User: How does this 71-residue minibinder sit on its target, a DUF3168 domain-containing protein from Methanobrevibacter sp.?

Target: MNLKKYYRDLLKGNSELVSLLGSTDKIVASYPNEVTTFPLVIYEDTNSSDVAFSDNLPEGTSATVRIHIFSKLVKNYAKVEDIAEVVHSVFRLDHWAMTGNNDTPDTEDNIRHRVLDFKREFYSL

Starting design: HNEDEEELSKEAEQALIMIFMAKQRVRELKSRASGEDRDRYEEAEFRLSSLQNRILDSGDVKAAFLAFLSQ

A model of the two together, with the target as the first chain:
Amino acid sequence: MNLKKYYRDLLKGNSELVSLLGSTDKIVASYPNEVTTFPLVIYEDTNSSDVAFSDNLPEGTSATVRIHIFSKLVKNYAKVEDIAEVVHSVFRLDHWAMTGNNDTPDTEDNIRHRVLDFKREFYSL
Amino acid sequence: HNEDEEELSKEAEQALIMIFMAKQRVRELKSRASGEDRDRYEEAEFRLSSLQNRILDSGDVKAAFLAFLSQ
């Protein structure tokens, strides 16, 4: 299963998120490319595993995804807290449970980084 | 004279993104480690923070990496 395409389509399909970021080009896979600038959302696969066994064969898959949110603490940039709230809503409505929500400790720079982790089980019936 | 310090080159922003993501991974490894391995991850996190600060201070990614590698 190509979960990377699934996360990409889920995130890029949300108009509120795209409006906060300014463009779908601000939602990128694990490795940023040459058009990546703040604010931005990075999605990465973290893990998937088999679950719900029947006759010692799996009936489903457990998947996790990590979302990195970057922005700046200056007047023209969407706040990471606002972006994170929308990302959380996107995944919650798609039946993902948030399993982590961590901010980077405050630094001397204006760059802000927040990481959200989500988990969902998929069953092939 | 009080202008917003919001503008970084794209090269610098991309380097900082990579450093932030690496630091997050190092902190996770550190949280699971003990003894010498924990000390090594703590040192790695410190060195990544030093690299981050060099880029923020100079805006010159190449110079910052070269200085970092010469340590």
């Amino acid at each position: 299963m190509n979960l990377k395409k699934y996360y990409r389509d889920l995130l890029k399909g949300n108009s509120e998120l795209v409006s906060l970021l300014g463009s779908t080009d601000k939602i990128v896979a694990s490795y940023p490319n040459e058009v990546t600038t703040f604010p931005l959302v990075i999605y990465e696969d973290t893990n998937s595993s088999d679950v719900a066994f029947s006759d010692n064969l799996p009936e489903g898959t457990s998947a996790t995804v990590r979302i990195h949110i970057f922005s700046k603490l200056v007047k023209n940039y969407a706040k990471v807290e606002d972006i994170a709230e929308v990302v959380h809503s996107v995944f919650r409505l798609d039946h993902w449970a948030m399993t982590g929500n961590n901010d980077t400790p405050d630094t001397e720079d204006n760059i802000r980084h927040r990481v959200l982790d989500f988990k969902r089980e998929f069953y092939s019936l | 004279h009080n202008e917003d310090e919001e503008e970084l080159s794209k090269e610098a922003e991309q380097a900082l993104i990579m450093i932030f993501m690496a630091k997050q991974r190092v902190r996770e490894l550190k949280s699971r480690a003990s003894g010498e391995d924990r000390d090594r991850y703590e040192e790695a996190e410190f060195r990544l923070s030093s690299l981050q600060n060099r880029i923020l201070d100079s805006g010159d990614v190449k110079a910052a990496f070269l200085a970092f590698l010469s340590q």

Expert: Its first helix lies across the target's strands and neighboring loops. Binder I17, M18, F20 and M21 cover a largely hydrophobic surface that includes target Y31, L40, I42 and F70. On either side, binder E13, R25 and E28 form salt bridges, while the second helix reaches target D109. All structures and outcomes here come from prediction, and none from measurement.

User: What happens with E6L and E28R in the binder?

Expert: E6 has no lasting target contact, and E28 forms a salt bridge with target R66. Predicted affinity falls, so the starting design remains the running best. No reliable pose emerges, but an arginine facing R66 plausibly turns attraction into repulsion.

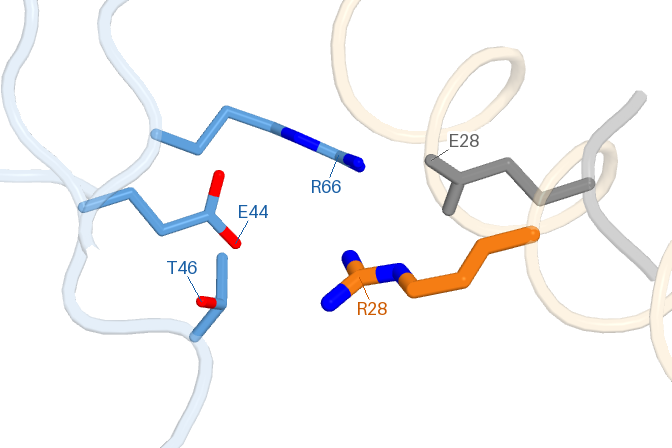
E28R near target E44, T46 and R66, with the old side chain gray, the new one orange and target residues blue. These views use one predicted model apiece and draw its polar contacts as dashes; the discussion ignores those that don't recur across predictions.

User: What about I17F with M18V?

Expert: I17 rests against target F38, L40 and F70, and M18 against target Y31. This variant is predicted to bind worse than the running best. Its placement is uncertain: phenylalanine may crowd the site, or valine may fall short of Y31.

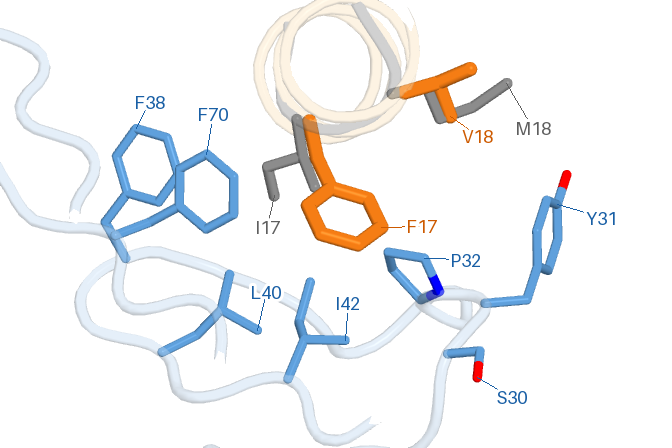
I17F and M18V overlaid on the earlier pose, near target Y31, F38, L40 and F70.

User: And Q14S with F20A?

Expert: Q14 hydrogen-bonds to the backbone of target N33, while F20 covers target F70, T104, I111 and H113. The variant scores about level with the running best and is not kept. A20 retains only F70, but S14 meets target V35 and makes a backbone hydrogen bond with target T36. Gains along that loop may offset the missing ring.

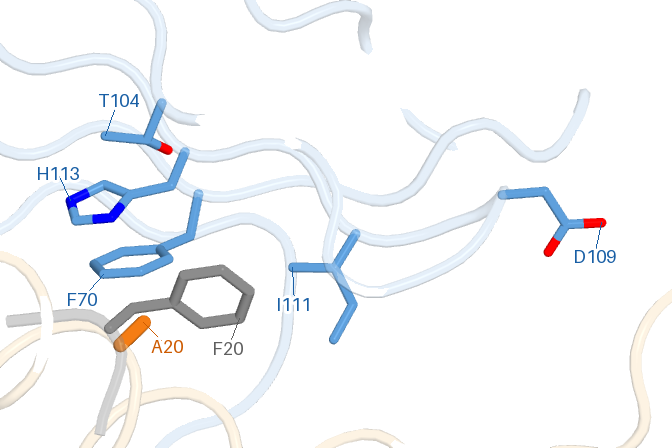
F20A beside target F70, T104, I111 and H113.

User: How do Q14E and E28S fare?

Expert: They replace the partners of target N33 and R66, respectively. Predicted affinity hardly moves, and the running best stands. E14 lies against target V35 and T36, while S28 has no stable contact, suggesting that the R66 bridge can be spared in this combination.

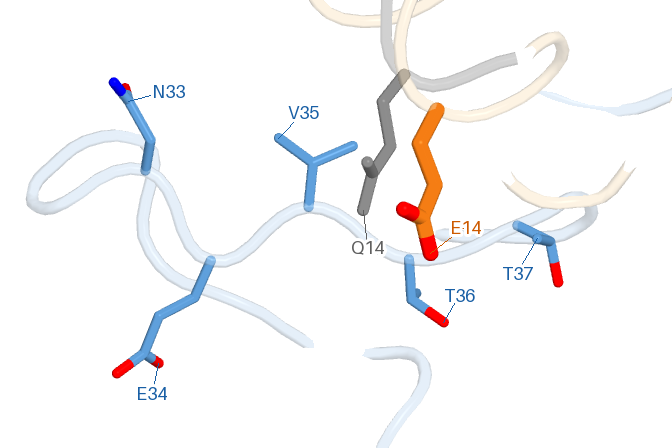
Q14E beside target N33, V35 and T36.

User: What do D4N and L56I do?

Expert: D4 sits in a loop without a steady partner, and L56, on the second helix, touches target D109. The predicted result matches the running best, so neither is adopted. N4 stays free and I56 still touches D109, as might be expected of so similar a side chain.

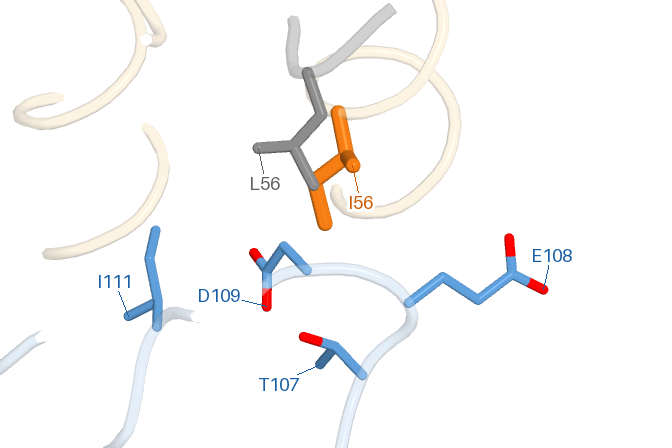
L56I near target T107, E108, D109 and I111.

User: Suppose L56Q comes with L8M?

Expert: L56 leans on target D109, and L8 only grazes target I111. The pair is expected to make little difference and is left behind. M8 has no persistent contact. Q56 gains a hydrogen bond to D109 as binder Q52 loses its own, perhaps an even trade.

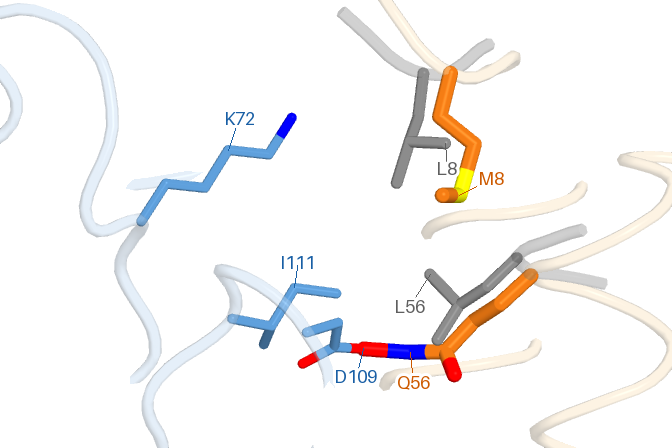
L56Q and L8M with target K72, D109 and I111.

User: What about E13K and L56R?

Expert: E13 touches target F38 and pairs with target K72, while L56 meets target D109. The variant scores below the running best and is dropped. Its pose is unresolved. Repulsion between K13 and target K72 is a reasonable guess, though R56 may contribute.

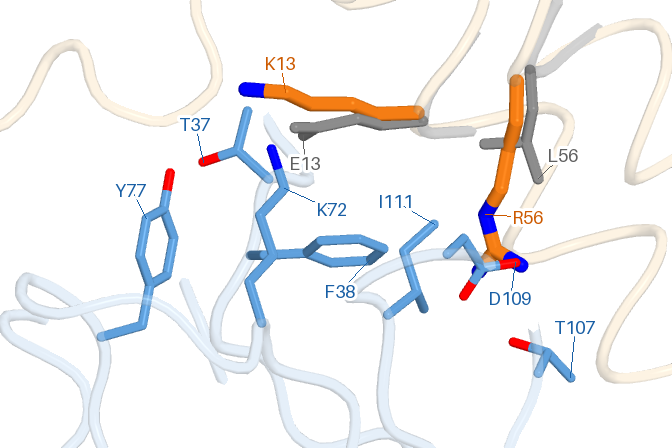
E13K and L56R overlaid on the earlier pose, near target F38, K72 and D109.

User: And E7Q with F20D?

Expert: E7 just brushes target K72, whereas F20 sits among target F70, T104, I111 and H113. Predicted affinity falls sharply against the running best, and no dependable pose is found. The likelier cause is D20, since a charge on this largely hydrophobic patch would give up favorable contact with water.

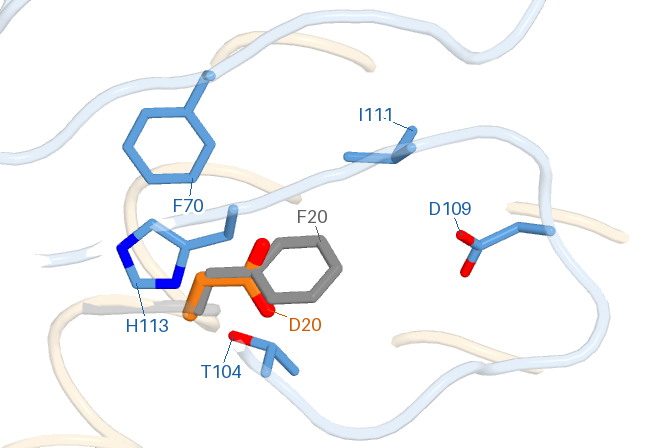
F20D overlaid on the earlier pose, near target F70, D109, I111 and H113.

User: What comes of E28Q with Q52R?

Expert: E28 bridges to target R66, and Q52 hydrogen-bonds to target D109. Together the substitutions are expected to hurt, so the running best stays. There is no trustworthy pose to explain why. Arginine might seem suited to D109, but opposite charges alone do not ensure a fit.

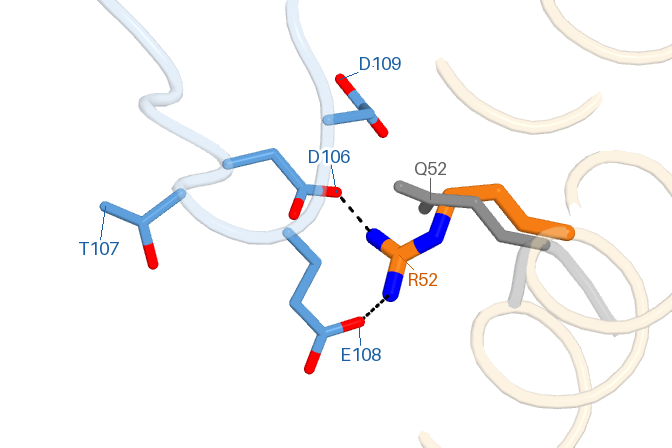
Q52R near target D106, T107, E108 and D109.

User: How about F20S and R25M?

Expert: F20 covers the patch around target F70, and R25 pairs with target E44. Predicted binding is about unchanged, and the variant is set aside. M25 loses the bridge, while S20 touches target F70 and hydrogen-bonds to target H113. That bond, and a new one from binder Q14 to the backbone of target P32, may compensate.

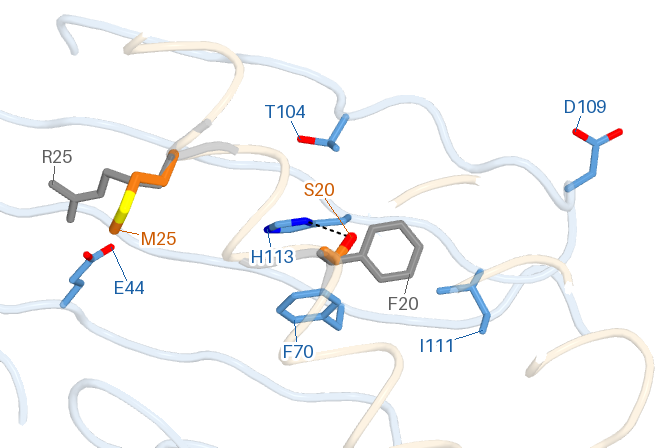
F20S and R25M with target E44, F70 and H113.

User: What happens with E7M and L56F?

Expert: E7 skims target K72, and L56 contacts target D109. This variant roughly ties the running best, which is still the starting design. M7 has no steady partner, and F56 simply rests on D109, so the larger ring seems to add little.

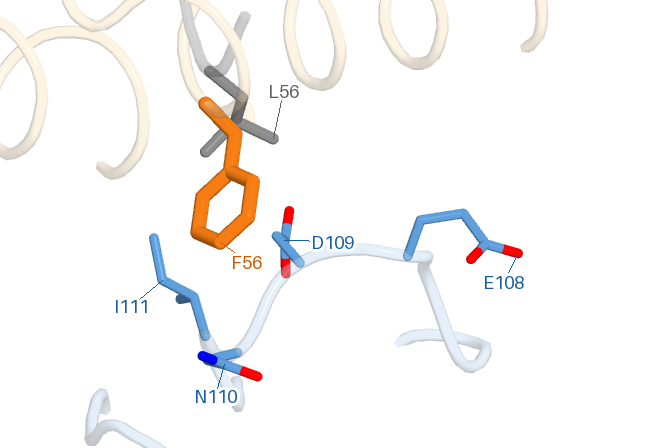
L56F near target E108, D109, N110 and I111.

User: And K10P with E13F?

Expert: K10 lies against target T37, and E13 touches target F38 while bridging to target K72. Predicted affinity rises greatly, making this the running best.

P10 meets target T36, and F13 nestles against target V35, T36, T37, F38 and L40. Binder Q14 and I17 also reach target P32, and Q14 adds a hydrogen bond to the backbone of target V35. Burying a ring against this loop probably outweighs the lost salt bridge. Proline, often tolerated near the start of a helix, may contribute too.

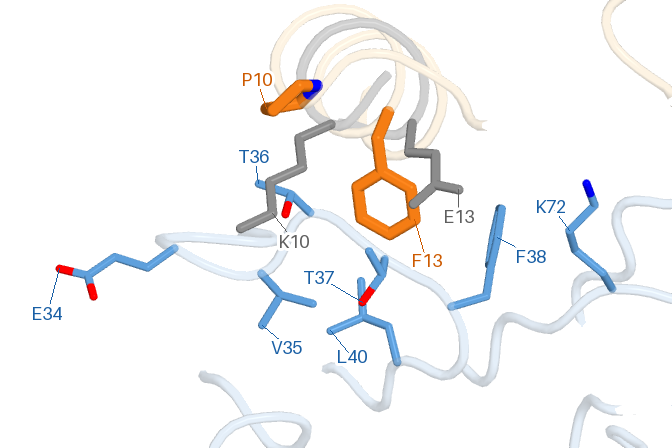
E13F and K10P with target V35, T36, T37, F38, L40 and K72.

User: From there, what do F13D and L16I do?

Expert: F13 spans target V35 through F38 as well as L40, while L16 has no regular contact. The variant scores far below the running best. The binder shifts, with I16 touching target I111 and D13 touching target F38 and restoring the bridge to target K72. Binder P10 and Q14 lose loop contacts, suggesting that the bridge is a poor replacement for the ring's packing.

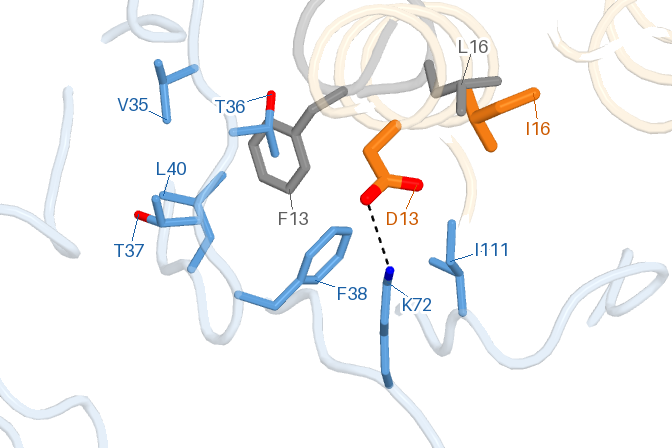
F13D and L16I with target V35, F38, K72 and I111.

User: What about E3D and E28D?

Expert: E3 is a loop residue with no lasting contact. E28 pairs with target R66 but also lies near the negatively charged target D117. The variant is predicted to bind better and becomes the running best.

D28 keeps the bridge without that close approach to D117, and binder F20 regains a contact with target H113. The shorter acid may ease repulsion. D3 remains off the interface, though its effect is not separated out.

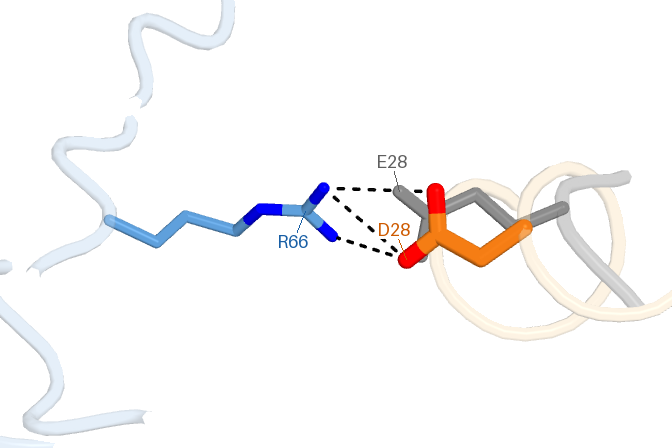
E28D beside target R66.

User: How do F13T and F20D fare on that background?

Expert: F13 lies along the target's V35 to F38 loop and L40, and F20 contacts target F70, I111 and H113. The pair is expected to hurt badly and is discarded. In a shifted pose, T13 keeps only F38, while D20 touches F70 and sits near the like charge of target D109. Lost packing and repulsion probably combine.

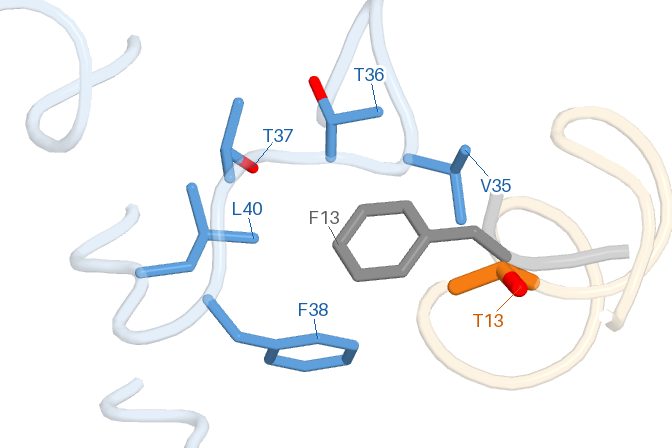
F13T beside target V35, T36, T37, F38 and L40.

User: And E5F with I17Y?

Expert: E5 makes glancing contact with target K72 and V74, and I17 is tucked against target P32, L40 and F70. The variant is predicted to bind much worse than the running best and cannot be placed reliably. Together with the I17F variant, this suggests too little room for a ring at binder position 17, although neither substitution appears alone.

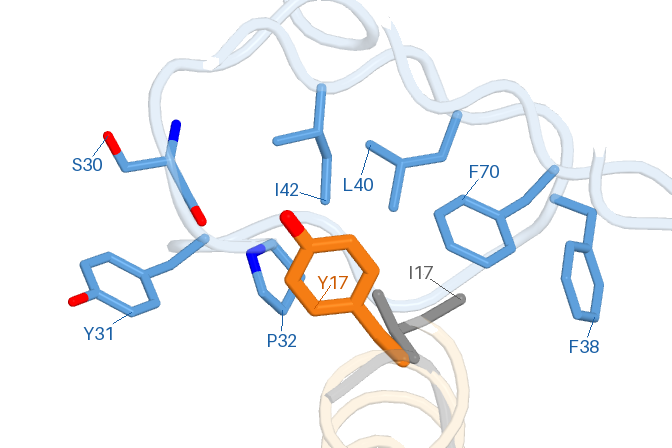
I17Y overlaid on the earlier pose, near target P32, L40 and F70.

User: What do E5L and Q14S do?

Expert: E5 grazes target K72 and V74. Q14 touches target P32 and hydrogen-bonds to the backbone of target N33 and V35. Predicted affinity holds about steady, leaving the running best in place. L5 only brushes K72 and S14 scarcely reaches P32, so glutamine's hydrogen bonds appear dispensable.

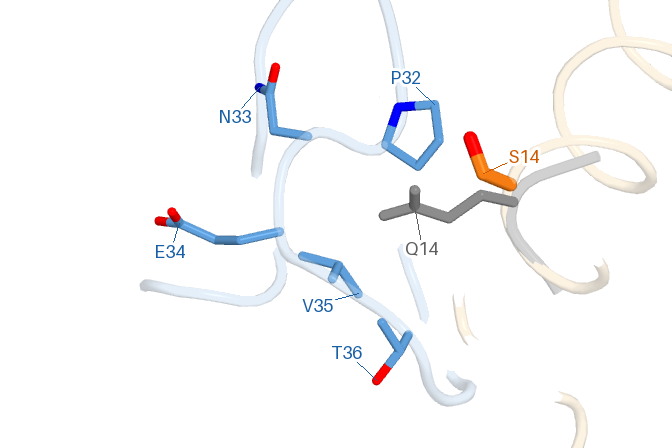
Q14S beside target P32, N33 and V35.

User: How about F13I with F20H?

Expert: F13 contacts target V35 through F38 and L40, while F20 meets target F70, I111 and H113. This scores below the running best. H20 keeps those partners, adds target D106 and hydrogen-bonds to target D109, but I13 retains only F38. The thinner loop packing is the likelier cause, suggesting that hydrophobicity alone is not enough at binder position 13.

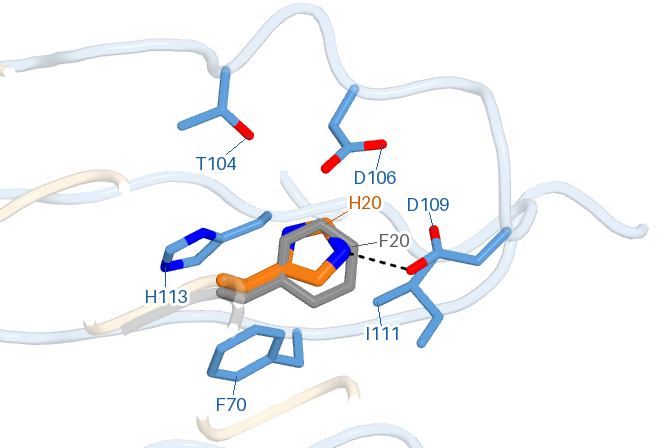
F20H with target F70, D106, D109, I111 and H113.

User: Which design comes out best overall?

Expert: The one carrying E3D, K10P, E13F and E28D. It is predicted to bind far better than the starting design, with a confidently modelled interface.

Its sequence: HNDDEEELSPEAFQALIMIFMAKQRVRDLKSRASGEDRDRYEEAEFRLSSLQNRILDSGDVKAAFLAFLSQ

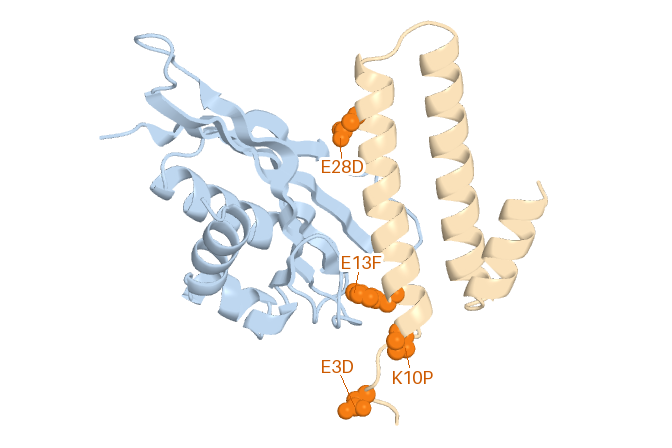
The whole final complex, with the target pale blue, the binder pale orange and the side chains changed from the start as orange spheres.

User: What does this target want from a binder?

Expert: The predictions favor a helix with a hydrophobic face across the target's strands and a phenylalanine at binder position 13 against the V35 to F38 loop, here accompanied by P10. Binder I17, M18 and M21 supply nonaromatic packing around target Y31, P32, L40, I42, H68 and F70, and binder Q24 touches target V115. Binder F20 covers target F70, I111 and H113, though small neutral residues there are tolerated in the pairs tried.

Farther along, the predictions favor a short acid at binder position 28, paired with target R66 and clear of target D117. Binder R25 bridges to target E44 but seems replaceable, as do binder Q14 and L56.

They disfavor replacing F13 with a smaller side chain, and they disfavor variants with a ring at binder position 17, aspartate at 20, or a positive charge at 13 or 28. Because every variant changes two residues, each of these single-position preferences remains an inference.